# Side-chain swaps in a nanobody against a Sphingomonadales ACT domain-containing protein

The target is an ACT domain-containing protein from Sphingomonadales.

Target sequence: MTDRITIEYTPNEGATLRLLGLIERRGFRITAISMAEAAGGRHAALTLDLSARGGARALDTLGLQLRRLSDVQWVGAAPRAQLGRHLGEAA

Starting nanobody, numbered sequentially: QVQLQESGGGLVQAGGSLRLSCAASGGDFSRYVMGWFRQAPGKEREFVAASGRFGPNTYYADSVRGRFTISRDNAKNTVYLEMNSLKPEDTAVYYCAAGRRFYFLSGPQFEPEFWGQGTQVTVSS

Nothing here is measured in a lab: all structures are predicted, and each effect is judged from the modelled interface.

## Step 1: A50Y/Y103Q

A50Y/Y103Q ranks lower than the starting design and is dropped. Originally, A50 in CDR2 rests against target W74, while Y103 in CDR3 contacts target R67 and V75. The variant cannot be placed reliably. Crowding at 50 or losing the ring at 103 could each be responsible.

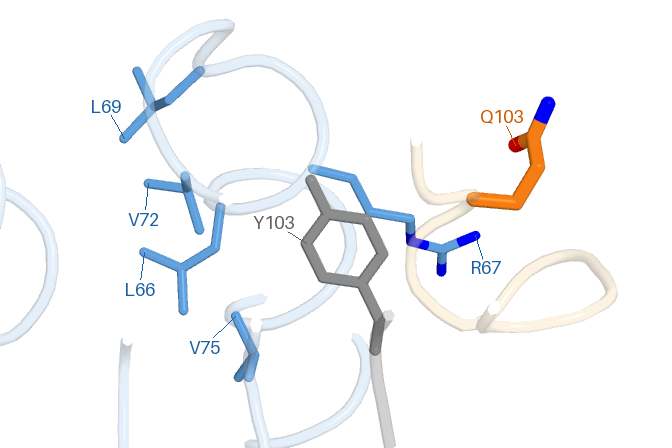
Y103Q overlaid on the earlier pose near target R67 and V75, with the old side chain gray, the new one orange and target residues blue. Here and below, any dashes link polar atoms that lie close in one sampled model; the text counts only contacts that most of the models share.

## Step 2: P56E/Y103F

With P56E/Y103F, computed binding goes up, and both swaps carry forward. F103 keeps target R67 and V75 and adds L66 and V72, largely greasy neighbors that plausibly suit a ring without a hydroxyl. In CDR2, E56 hydrogen-bonds to target H43, which proline did not do, but approaches the like-charged E8. Neither swap can claim the gain alone.

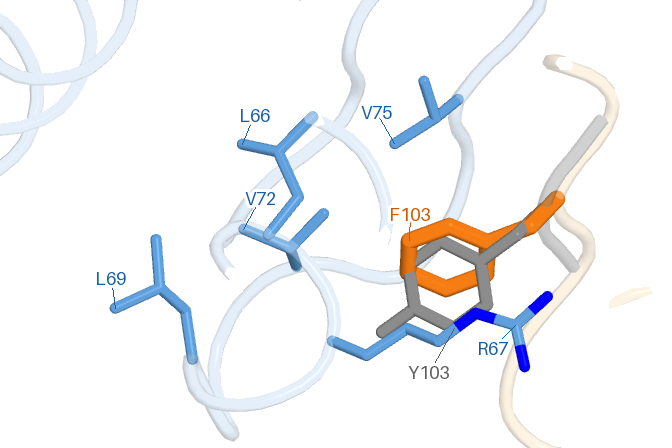
Y103F beside target L66, R67, V72 and V75.

## Step 3: L105G

L105G is computed to be favorable and joins the best design so far. This CDR3 leucine touches target V75, whereas glycine only grazes D60. Meanwhile, binder F104 reaches target L59, and binder P108 gains a backbone hydrogen bond to R67. Removing bulk may let the loop settle better.

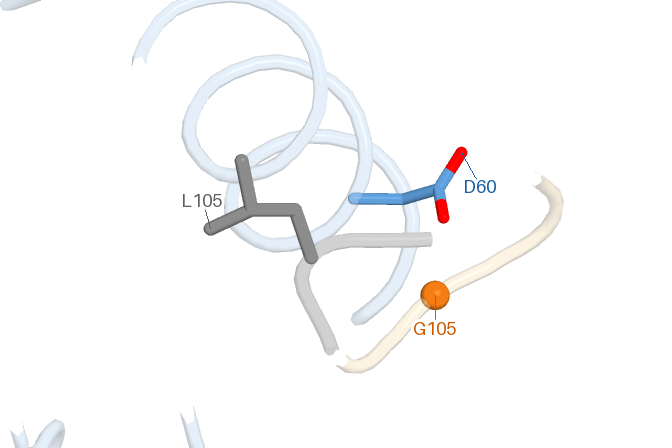
L105G near target D60, with the old binder overlaid on the new pose.

## Step 4: F103M

The modelled interface deteriorates with F103M, so phenylalanine stays. Methionine keeps target R67, V72 and V75, adding L66 and a backbone hydrogen bond to R67. However, binder R101 loses its bond to the target V72 backbone. A rigid ring may brace the loop better than a flexible chain.

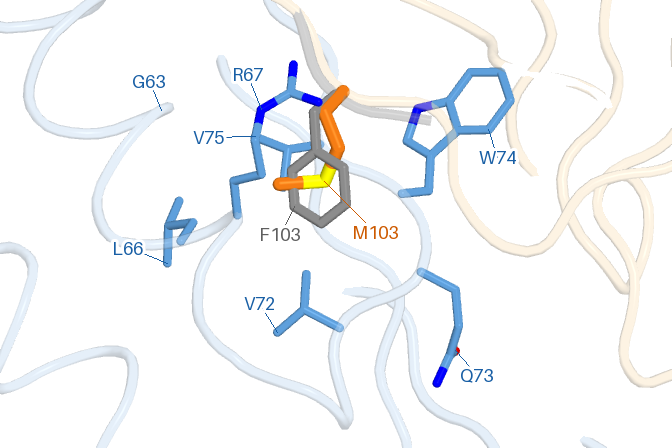
F103M among target L66, R67, V72 and V75.

## Step 5: R101N

R101N is expected to be a much weaker binder and is discarded. In CDR3, R101 hydrogen-bonds to the backbone of target R67 and V72, around the end of a helix. Asparagine retains only the contact with Q73. It is probably too short to reach those carbonyls, and it lacks the positive charge they favor.

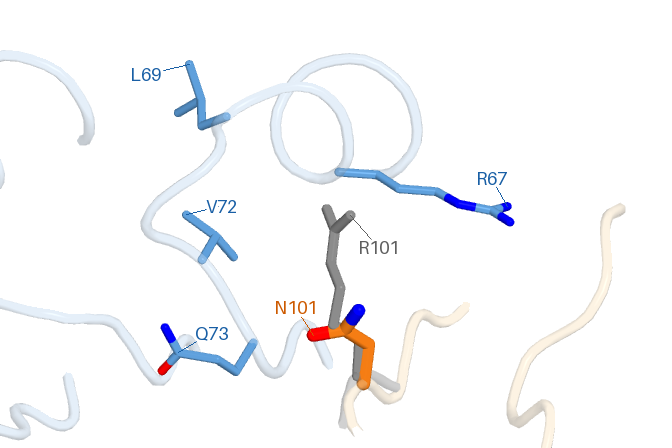
R101N near target R67, V72 and Q73.

## Step 6: R53S/F103T

R53S/F103T ranks far lower and is not kept. At CDR2 position 53, serine loses arginine's hydrogen bond to target H43, though its backbone bonds to E8. T103 trades target V72 for G63. The nanobody shifts, and its R101 releases the target R67 backbone. Either shortened side chain could be the cause.

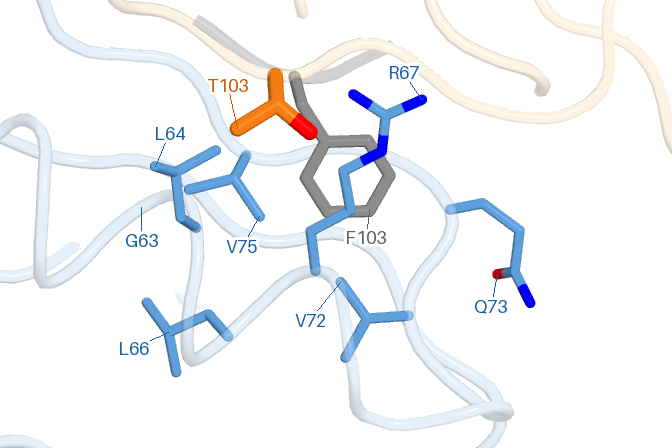
F103T beside target G63, R67, V72 and V75.

## Step 7: S51M/G52A

Computed binding is essentially unchanged by S51M/G52A, and the best design so far stands. Both positions lie in CDR2. Residue 51 only brushes target W74 before and after. A52 meets that ring more fully than glycine does, without evident benefit.

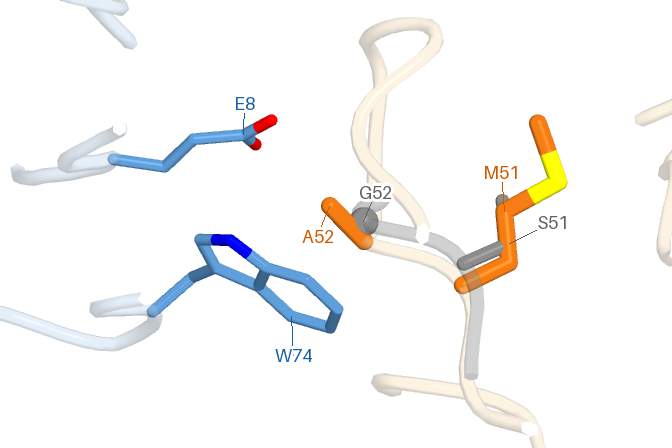
S51M/G52A near target E8 and W74.

## Step 8: Y59P

Y59P is computed to be strongly unfavorable and is set aside. Binder Y59, at the end of CDR2, lies against target W74, and with proline the model finds no dependable arrangement. Proline removes both an aromatic surface and a backbone NH, so it may disturb the nanobody's strand as well as the contact.

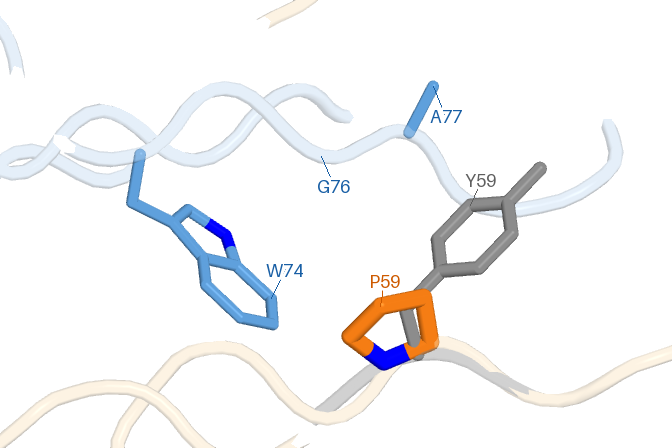
Y59P overlaid on the earlier pose near target W74, G76 and A77.

## Step 9: R100L/F103P

Computed binding goes down sharply with R100L/F103P, and neither CDR3 swap is retained. R100 only skims target Q73, while F103 covers R67, V72 and V75. The variant's placement is uncertain. Proline could plausibly distort this part of the loop, but the leucine's share is unknown.

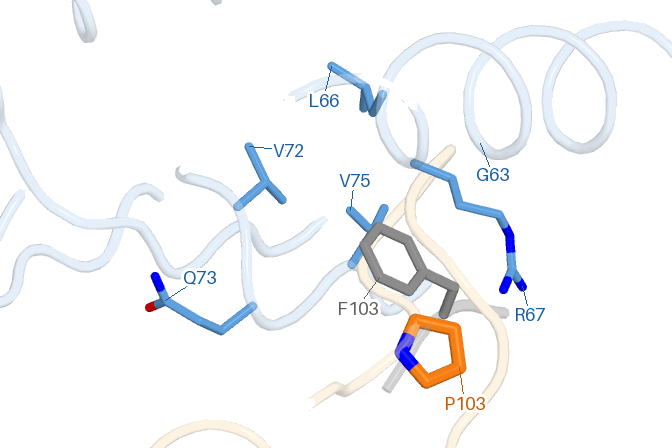
F103P overlaid on the earlier pose near target R67, V72 and V75.

## Step 10: F104G

F104G ranks higher and becomes the best design so far. This CDR3 ring contacts target L59, G63, V75, G76 and A77. Glycine gives up that packing but keeps the backbone hydrogen bond with V75 and adds one with A77.

The pose shifts, and binder F103 now lies against target D60, G63, L64, R67, V75 and A77. Glycine seems to allow closer pairing with the target strand, while the neighboring ring takes over some of the vacated surface.

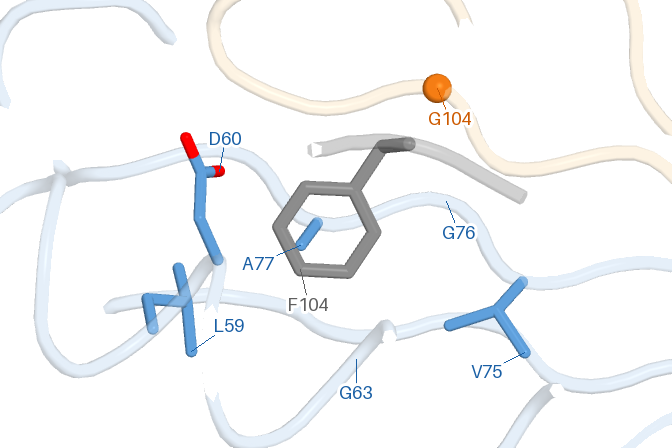
F104G beside target L59, G63 and V75 to A77.

## Step 11: F102D/F103W

F102D/F103W is expected to bind far more weakly and is rejected. Binder F102 sits against target W74 and pairs its backbone with Q73 and V75, while F103 fits between helix and strand. No convincing complex emerges for the variant. Aspartate would put a charge against W74, and tryptophan may be too large, but their effects cannot be separated.

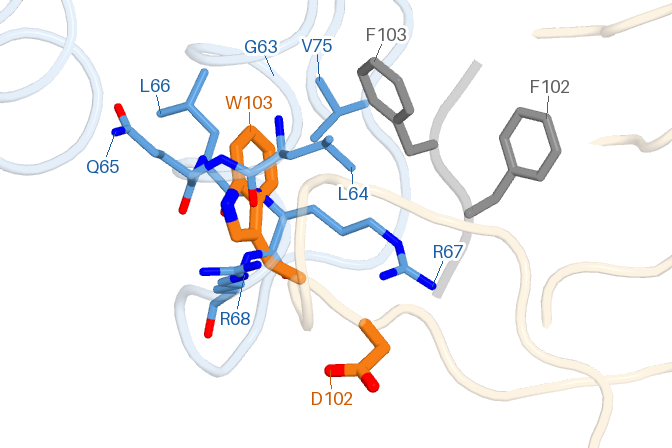
F102D/F103W overlaid on the earlier pose near target G63, L64, R67 and V75.

## Step 12: S106A

The modelled interface deteriorates markedly with S106A, so serine remains. S106 in CDR3 hydrogen-bonds to target D60 through both backbone and side chain, whereas alanine hardly reaches it. Binder T58 and Y59 also lose contacts with the target's H86 to G88 stretch. The hydroxyl likely anchors the loop to the helix.

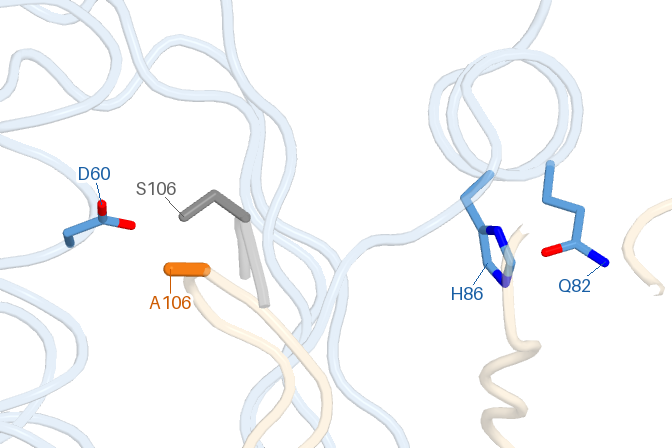
S106A near target D60, Q82 and H86.

## Step 13: A50P/E56R

A50P/E56R ranks much lower and goes no further. P50 still touches target W74, while R56 meets T6 in place of glutamate's faint contacts with E8, H43 and A45. The nanobody repositions: its R53 gains a salt bridge with target E8 but loses hydrogen bonds to H43 and Q73. New charge pairing apparently cannot offset the disruption.

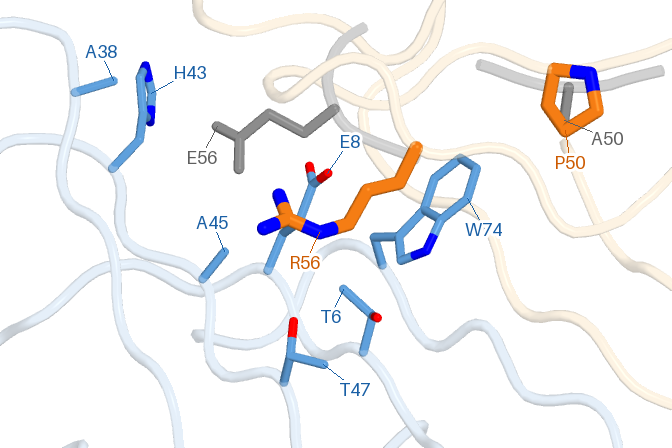
A50P/E56R near target T6, E8, H43 and W74.

## Step 14: R101K/F110Y

The modelled interface improves with R101K/F110Y, and both CDR3 swaps are kept. R101 bonds to the backbone of target R67, R68 and L69, while lysine bonds to that of R67, L69 and V72. Its compact charged tip may suit this cluster of carbonyls.

Y110 lightly touches target R67, where F110 has no consistent contact, and binder E111 gains a salt bridge with the same arginine. Either swap could drive the gain.

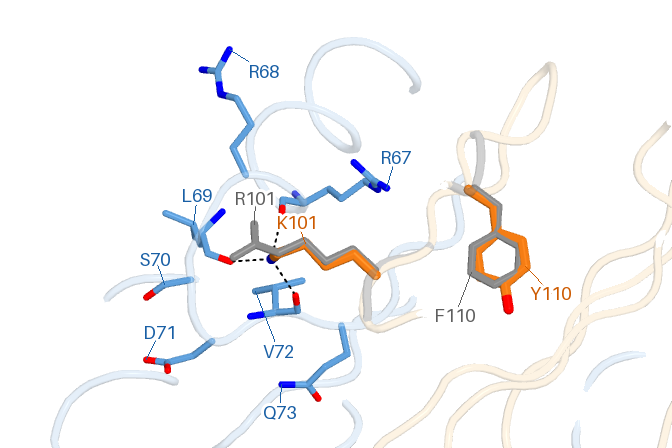
R101K/F110Y near target R67, R68, L69 and V72.

## Step 15: E56D/F103Y

E56D/F103Y is computed to be unfavorable, leaving the best design so far unchanged. Y103 keeps phenylalanine's neighbors and adds a hydrogen bond to target D60. D56 bonds to target H43 but sits nearer the negative E8 than glutamate now does. Repulsion or the cost of burying a hydroxyl might outweigh the new bonds, though the contacts do not settle it.

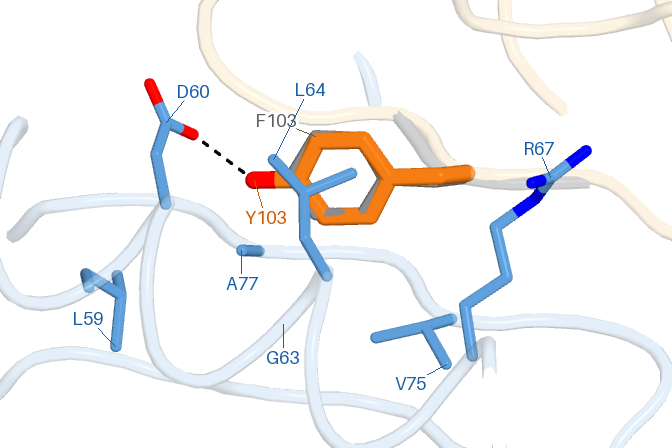
F103Y among target D60, G63, L64, R67 and V75.

## Step 16: T58S/E111P

With T58S/E111P, computed binding falls steeply, and the pair is dropped. T58 in CDR2 is only marginally in contact with target W74, while E111 in CDR3 forms the salt bridge with R67. The variant has no well-defined pose. Losing that charge and constraining the loop is a plausible cause, although E111P is not tested alone.

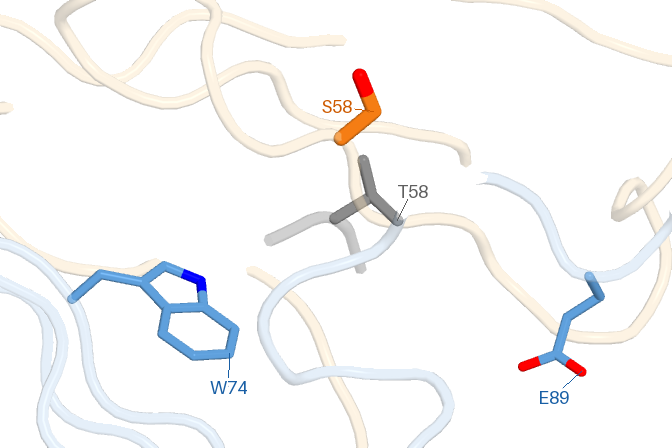
T58S near target W74 and E89.

## What this target wants from a binder

The best design overall comes from step 14 and carries P56E/R101K/Y103F/F104G/L105G/F110Y. It ranks far higher than the start, and its interface is confidently predicted.

Final sequence: QVQLQESGGGLVQAGGSLRLSCAASGGDFSRYVMGWFRQAPGKEREFVAASGRFGENTYYADSVRGRFTISRDNAKNTVYLEMNSLKPEDTAVYYCAAGRKFFGGSGPQYEPEFWGQGTQVTVSS

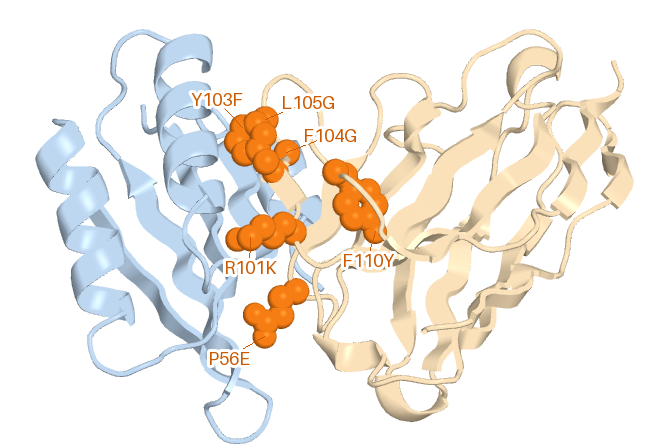
The final complex, with the target pale blue, the binder pale orange and changed side chains as orange spheres.

The predictions favor a CDR3 that pairs backbone to backbone with the target strand at Q73, V75 and A77, using binder F102 and G104. Glycine does better than the original bulky residues at both 104 and 105. At 103, phenylalanine is the preferred way to fill the space between that strand and the helix.

Along the target helix, the model favors a long, positive side chain at binder 101 for the backbone carbonyls and serine at 106 for D60. Binder E111 supplies a negative partner for R67. Target W74 is surrounded by binder V33, A50, Y59 and F102, a mix of small nonpolar and aromatic residues, while binder R53 and N57 hydrogen-bond to the E8, H43 and Q73 patch.

The clearest things to avoid are asparagine at 101, alanine at 106, proline at 59 and methionine at 103. Prolines at 50, 103 and 111 also appear in much lower-ranked variants, though always alongside another swap.